# Reshaping a nanobody against a plasmid stabilization protein

The starting design was a 126-residue nanobody that had no settled position on its target, a plasmid stabilization protein from Reichenbachiella. All structures and binding effects described here are computed estimates, and confirming them would take experiments.

Target sequence: MAYAVEITKAAEEDIRDAYLFYTEQNNGLGHAFEVRLQQAIDSIHTFPFKSQTRFEQTRIIYLKKFPYGVHFRIDKSNSTILIVAVFHTSRDSDLWTTR

Starting nanobody: QVQLVESGGGLVQAGGSLRLSCAASGRTLPDFAMGWFRQAPGKEREIVGAISRNGPSIYYADSVRGRVTISRDYAQNTVYLQMNSLKPEDTAVYYCAAYDYPSTFRFGYPGDYYYWGQGTQVTVSS

Co-folded model of the target and the binder:
Amino acid sequence: MAYAVEITKAAEEDIRDAYLFYTEQNNGLGHAFEVRLQQAIDSIHTFPFKSQTRFEQTRIIYLKKFPYGVHFRIDKSNSTILIVAVFHTSRDSDLWTTR
Amino acid sequence: QVQLVESGGGLVQAGGSLRLSCAASGRTLPDFAMGWFRQAPGKEREIVGAISRNGPSIYYADSVRGRVTISRDYAQNTVYLQMNSLKPEDTAVYYCAAYDYPSTFRFGYPGDYYYWGQGTQVTVSS
């Protein structure tokens, strides 16, 4: 049974911020970022349990070519994968728990 | 060239359900990320939910999470918004919108959507 992938408002804002950051540097870089993000999310959708939990039921998958991680949780009872953050890898890990 | 037509709006009692439809013409659904927005009188247009172009990704606003479901029917070239447990606060004009950029994870910003329907009124009585 396939899991639905849902994205929180906070994660959508993270994505928008990253997209704007890259687009301001190069017209095509924002697009390239989104392609890699889609690939990471497709990997999560296909193999949701492959990654180990890092903390408090949260798992992380990293993008190729871009220094960002996709933070997600799996809700087995509702068959839902919830994307809770998309953070630059240099972000202070103490801030990850605010999501 | 691309037209979006909403249907399914109407008057419904609180606690009821309603299914909105958005039929696309001119291009097929795999070409688009699709979003549902709503605007209540005197308020800014806000995201209700969205579905990514070709992937499984779905976004729902916190105010409707757990009460709405977005789905698509590629054969009918149509996107649906099933709304359950409706509240008077859900009263608004609902708009279907589409974005044809290859990646679709910017769901909540109306300025990213190029194509808009004319809207369908949903009224939830108490």

Residues are numbered sequentially along each chain, without an antibody numbering scheme. Changes always refer to the nanobody. Each mutant was built on, and compared with, the best design up to that point, called the working design.

## The CDR2 and CDR3 loops

F107I, in CDR3, scored below the starting design. It replaced an aromatic ring with a smaller, branched side chain, but neither version docked convincingly, so no contact could explain the drop.

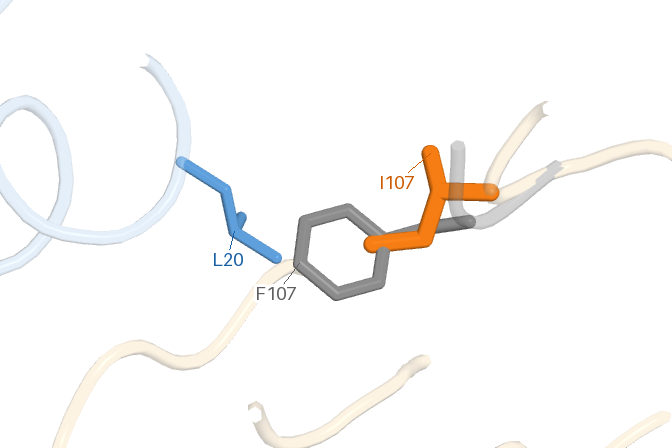
F107I near target Leu20, with the old binder overlaid on the new pose, the old side chain gray, the new one orange and target residues blue. In every panel, a dashed line is a polar contact in that particular model; a bond that most other predictions lack is treated as absent in the text.

The CDR2 pair S57Y/I58T scored above the starting design and became the working design. A defined pose appeared, with Tyr57 lying against target Val5, Ile7, Gln38 and Ile41 and hydrogen bonding to Asp42. Thr58 formed backbone hydrogen bonds with target Val5 and Ile7, as neighbouring strands do in a sheet. Ring packing and strand pairing plausibly worked together, though their shares could not be separated.

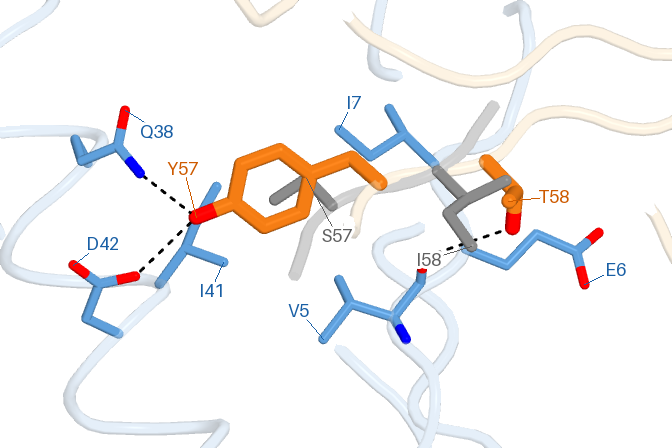
S57Y/I58T with target Val5, Ile7, Gln38, Ile41 and Asp42.

Y109R, in CDR3, scored above the working design and was kept. Tyr109 had only grazed target Lys9, whereas Arg109 lay along target Arg16. Two positive charges so close would normally be unfavourable, but arginines can stack their flat ends, which may have helped. Elsewhere, CDR2 gained contacts with target His45 and Glu12, while CDR3 lost contacts with Glu34 and Glu12.

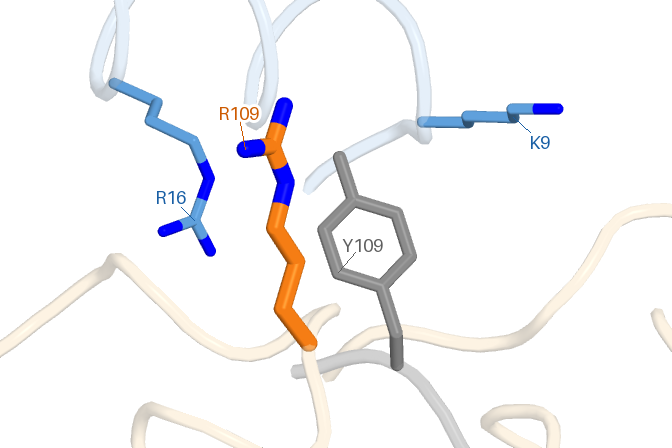
Y109R with target Lys9 and Arg16.

P56R also scored above the working design and was carried forward. In CDR2, Pro56 had rested against target His45, and Arg56 instead formed a salt bridge with Asp42. Its neighbour Tyr57 shifted toward target Ile7, giving up Ile41, Asp42 and His45. The benefit could have come from the charge pair or from releasing the backbone from proline's rigid ring.

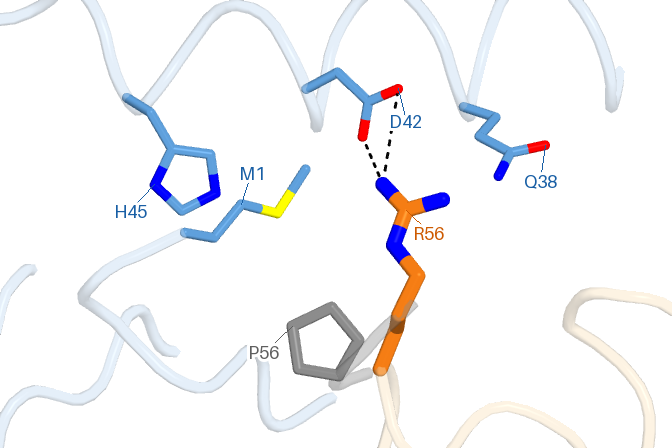
P56R with target Gln38, Asp42 and His45.

## CDR3 and the target helices

Y99L/T104Q/R106L/G108S scored above the working design, and all four changes were adopted. Arg106 had touched target Arg16 and Tyr19 and formed a salt bridge with Glu34. Leu106 lost that bridge but added hydrophobic contact with Ile15. Ser108 kept glycine's backbone hydrogen bond to target Glu12, and added a side-chain bond to Glu12 and a backbone bond to Lys9. Position 99 stayed clear of the target and position 104 remained marginal. Positions 106 and 108 therefore seemed the likelier contributors, but neither was tested alone.

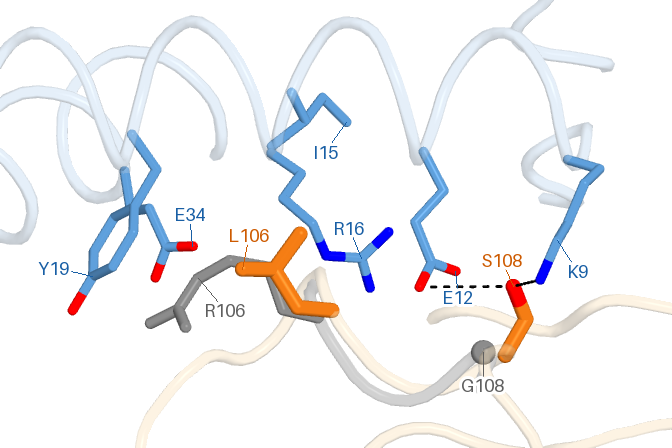
R106L and G108S with target Lys9, Glu12, Ile15, Arg16, Tyr19 and Glu34.

G111E scored about level with the working design and was not kept. Neither residue made lasting contact with the target, so the added charge apparently had nothing to act on.

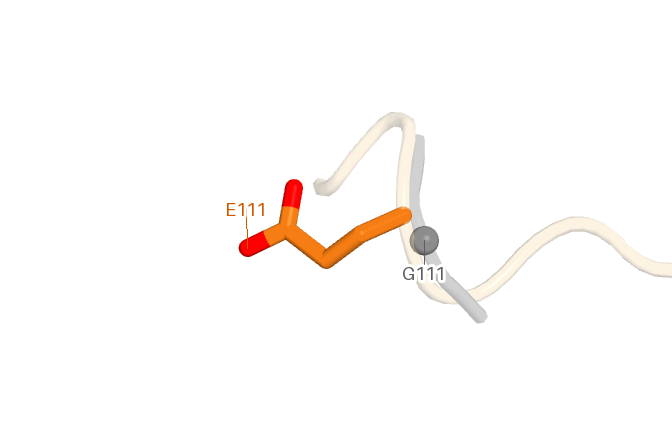
G111E, with no target residue near enough to be drawn.

With Y59D/F105L/S108V/P110K, the design scored far below the working design. It no longer docked reliably. Tyr59 had covered target Thr8 and Lys9, and Phe105 had nestled among Ile7, Ile15, Glu34, Leu37, Gln38 and Ile41. Both rings were now gone, as was the Ser108 hydroxyl, while Pro110 had only brushed Lys9. Several supports probably failed together.

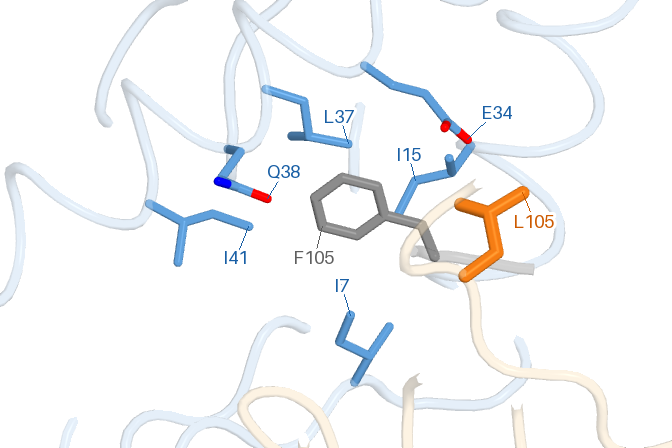
F105L, overlaid on the earlier design's pose, with target Ile7, Ile15, Leu37 and Ile41.

N54Y/R56H/L106W/R109K scored far below the working design. Tyr54 found no stable partner, and His56 lost the salt bridge to target Asp42. Arg109 had by this stage formed a salt bridge with target Glu13, but Lys109 lacked it and scarcely reached Arg16. Trp106 kept leucine's contacts and added Glu12, yet Phe105 lost hold of target Ile7. The lost charge pairs or the bulky tryptophan could have been responsible.

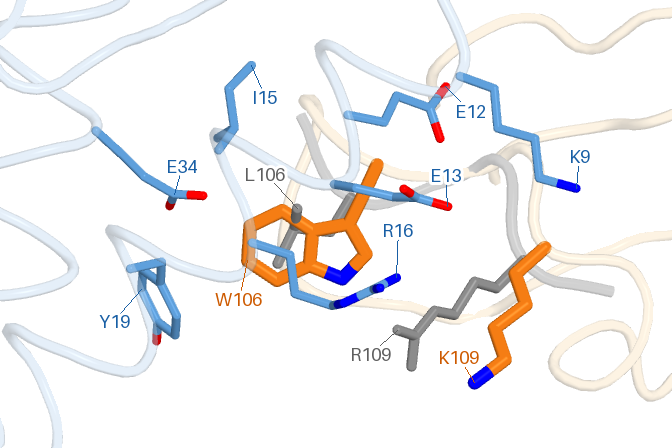
L106W and R109K with target Glu12, Glu13, Ile15, Arg16 and Tyr19.

Two CDR3 changes, L106F/D112S, scored far below the working design. Phe106 still met target Arg16 and Tyr19 but missed Ile15, and Ser112 lost aspartate's faint contact with Arg16. A flat ring may fit here less well than leucine, though removing a negative charge near Arg16 could also have mattered.

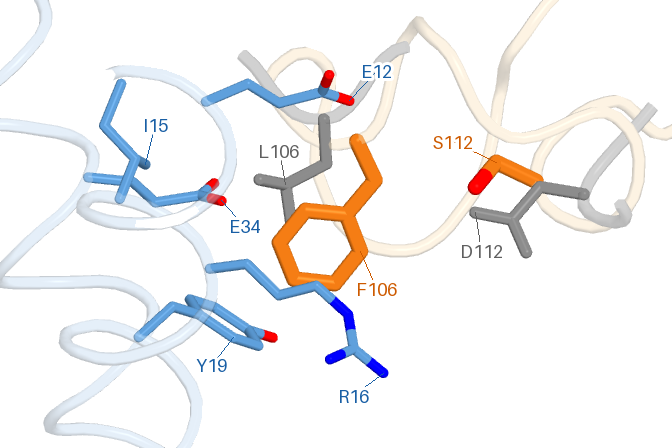
L106F/D112S with target Ile15, Arg16 and Tyr19.

F105V, by itself, scored far below the working design. Phenylalanine had reached the target's strand and both helices, whereas valine touched only Ile15 and Tyr19. The short side chain presumably left this largely hydrophobic pocket unfilled, and a new hydrogen bond from the Gln104 backbone to target Glu34 did not compensate.

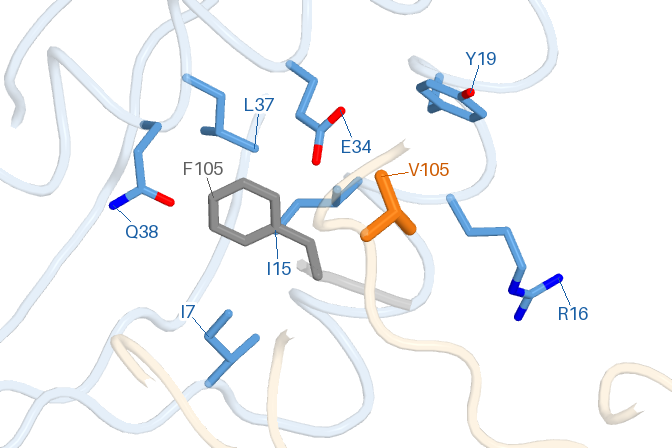
F105V with target Ile7, Ile15, Tyr19, Glu34, Leu37 and Gln38.

## The target strand and its neighbours

Y57N/Y59G/Q104Y/F105Y scored far below the working design. No dependable pose remained. The changes removed both CDR2 rings from the stretch between target Val5 and Lys9, enlarged the marginal residue 104, and added a hydroxyl to the ring that had filled the pocket. Burying a hydroxyl without a partner is costly, but the CDR2 losses might have been enough.

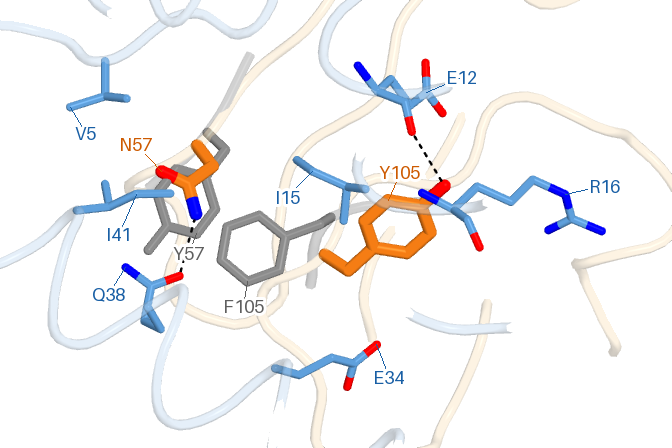
F105Y and Y57N with target Val5, Ile15, Glu34, Gln38 and Ile41.

R109P scored below the working design. Proline still touched target Arg16 but could not form the salt bridge to Glu13. That loss, perhaps with a stiffer loop, seemed to outweigh the relief of separating two positive charges.

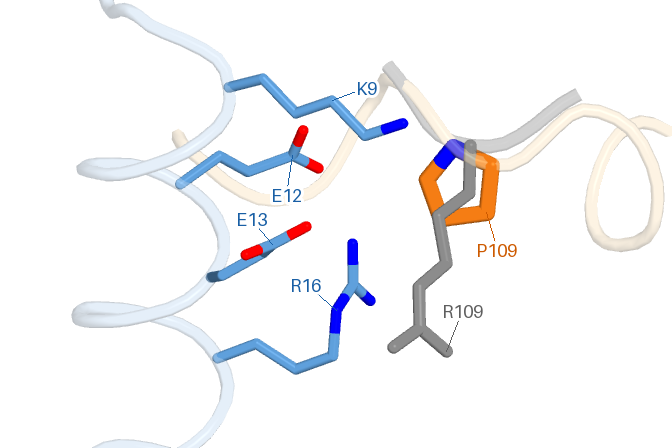
R109P with target Glu13 and Arg16.

The combination R56K/Y57V/Y59T/F107Y scored far below the working design. Lys56 lacked the salt bridge to target Asp42, and Val57 retained Ile7 but lost Val5 and Ile41. Thr59 exchanged tyrosine's contact with target Thr8 and Lys9 for a hydrogen bond to the Ile7 backbone. Tyr107 preserved its backbone bond to target Glu12, and Asp112 gained a salt bridge with Arg16. Shrinking the two CDR2 tyrosines looked the likeliest cause.

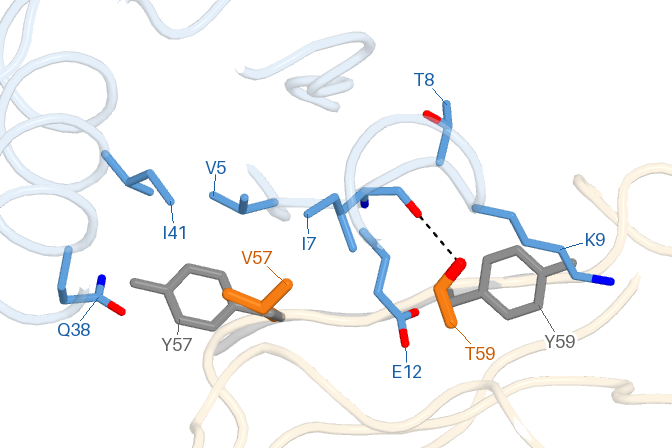
Y57V and Y59T with target Val5, Ile7, Thr8, Lys9 and Ile41.

R56K alone scored roughly the same as the working design, so arginine stayed. Lysine only skimmed target Val5, Gln38 and Asp42, with no salt bridge. This suggested that the bridge was dispensable and that the previous mutant had suffered mainly from its other changes.

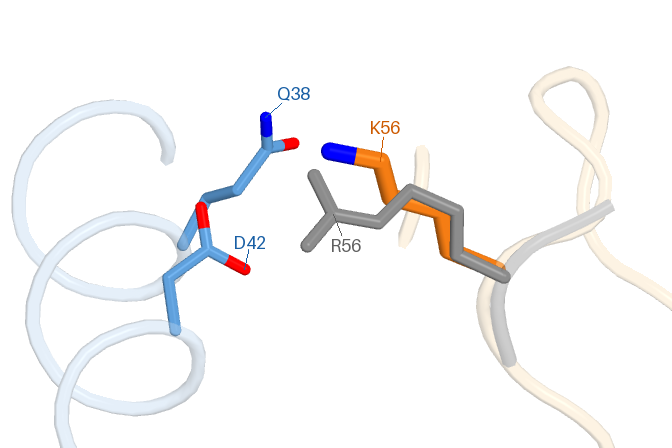
R56K with target Gln38 and Asp42.

Y57W/S103P scored below the working design. Trp57 kept tyrosine's contacts with target Val5, Ile7 and Ile41 and added a hydrogen bond to Gln38. In CDR3, Pro103 leaned against target Tyr19 and Glu34 but lost serine's hydrogen bond to Glu34. Despite the added contacts, that missing bond, proline's rigidity or the larger ring may have tipped the balance.

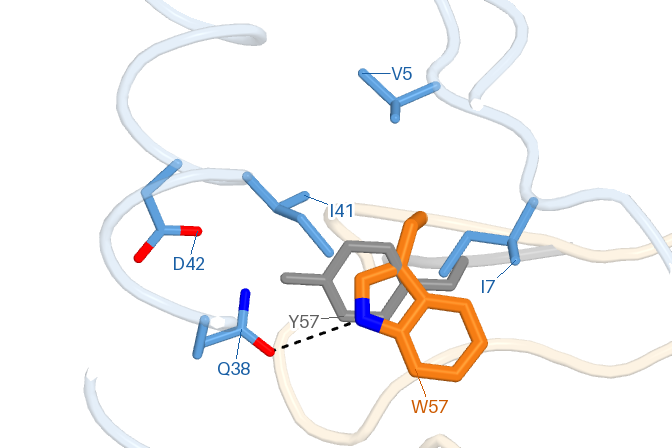
Y57W with target Val5, Ile7, Gln38 and Ile41.

R56G/T58F/Y101R/Q104S scored on a par with the working design and was set aside. Gly56 gave up the bridge to target Asp42. Phe58 lost threonine's side-chain bond to target Val5, but touched Ala4 and preserved the backbone pairing with Val5 and Ile7. Positions 101 and 104 had little contact before or after. Although opposing effects might have cancelled, the strand pairing appeared to matter more than these side chains.

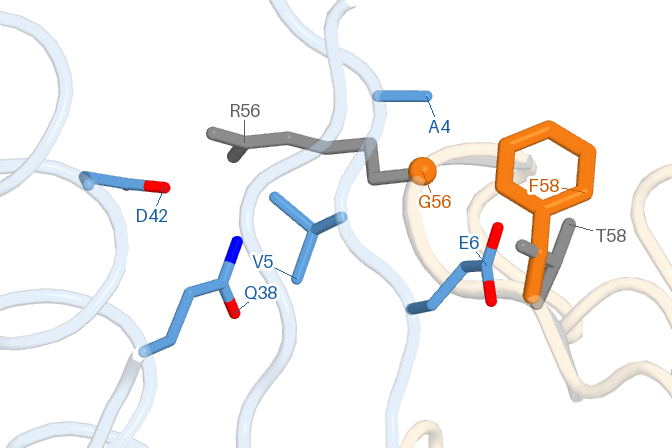
T58F and R56G with target Ala4, Val5, Gln38 and Asp42.

## What this target wants from a binder

The best design overall carried P56R/S57Y/I58T/Y99L/T104Q/R106L/G108S/Y109R. It scored far above the start and had a well-defined predicted interface.

Final nanobody: QVQLVESGGGLVQAGGSLRLSCAASGRTLPDFAMGWFRQAPGKEREIVGAISRNGRYTYYADSVRGRVTISRDYAQNTVYLQMNSLKPEDTAVYYCAALDYPSQFLFSRPGDYYYWGQGTQVTVSS

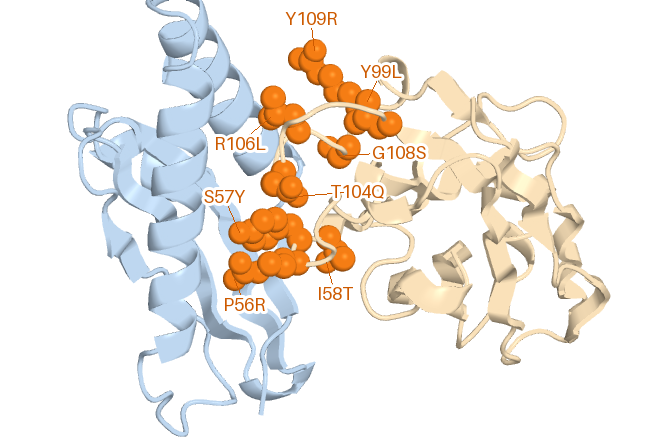
The final complex, with the target pale blue, the binder pale orange and side chains that differ from the start shown as orange spheres.

The predictions favor a binder that pairs with the target's strand while filling the pocket beside its helices. In CDR2, that means backbone hydrogen bonds from position 58 to target Val5 and Ile7, flanked by tyrosines at 57 and 59. Framework Tyr60 and Arg65 add contact with target Glu6. Position 56 appears tolerant, although arginine scored above proline.

In CDR3, the clearest preference is for phenylalanine at 105, among target Ile7, Ile15, Leu37 and Ile41. Arginine at 109, within reach of target Glu13, also has support from single changes. Evidence from combined changes favors leucine at 106 against target Ile15 and Tyr19, and small hydrogen-bonding serines at 103 and 108 for Glu34 and Glu12.

The predictions argue against shrinking Phe105, putting proline at 109 or, on weaker evidence, isoleucine at 107. Stripping both CDR2 tyrosines or placing an aromatic at 106 also looks risky, though those changes always came with others.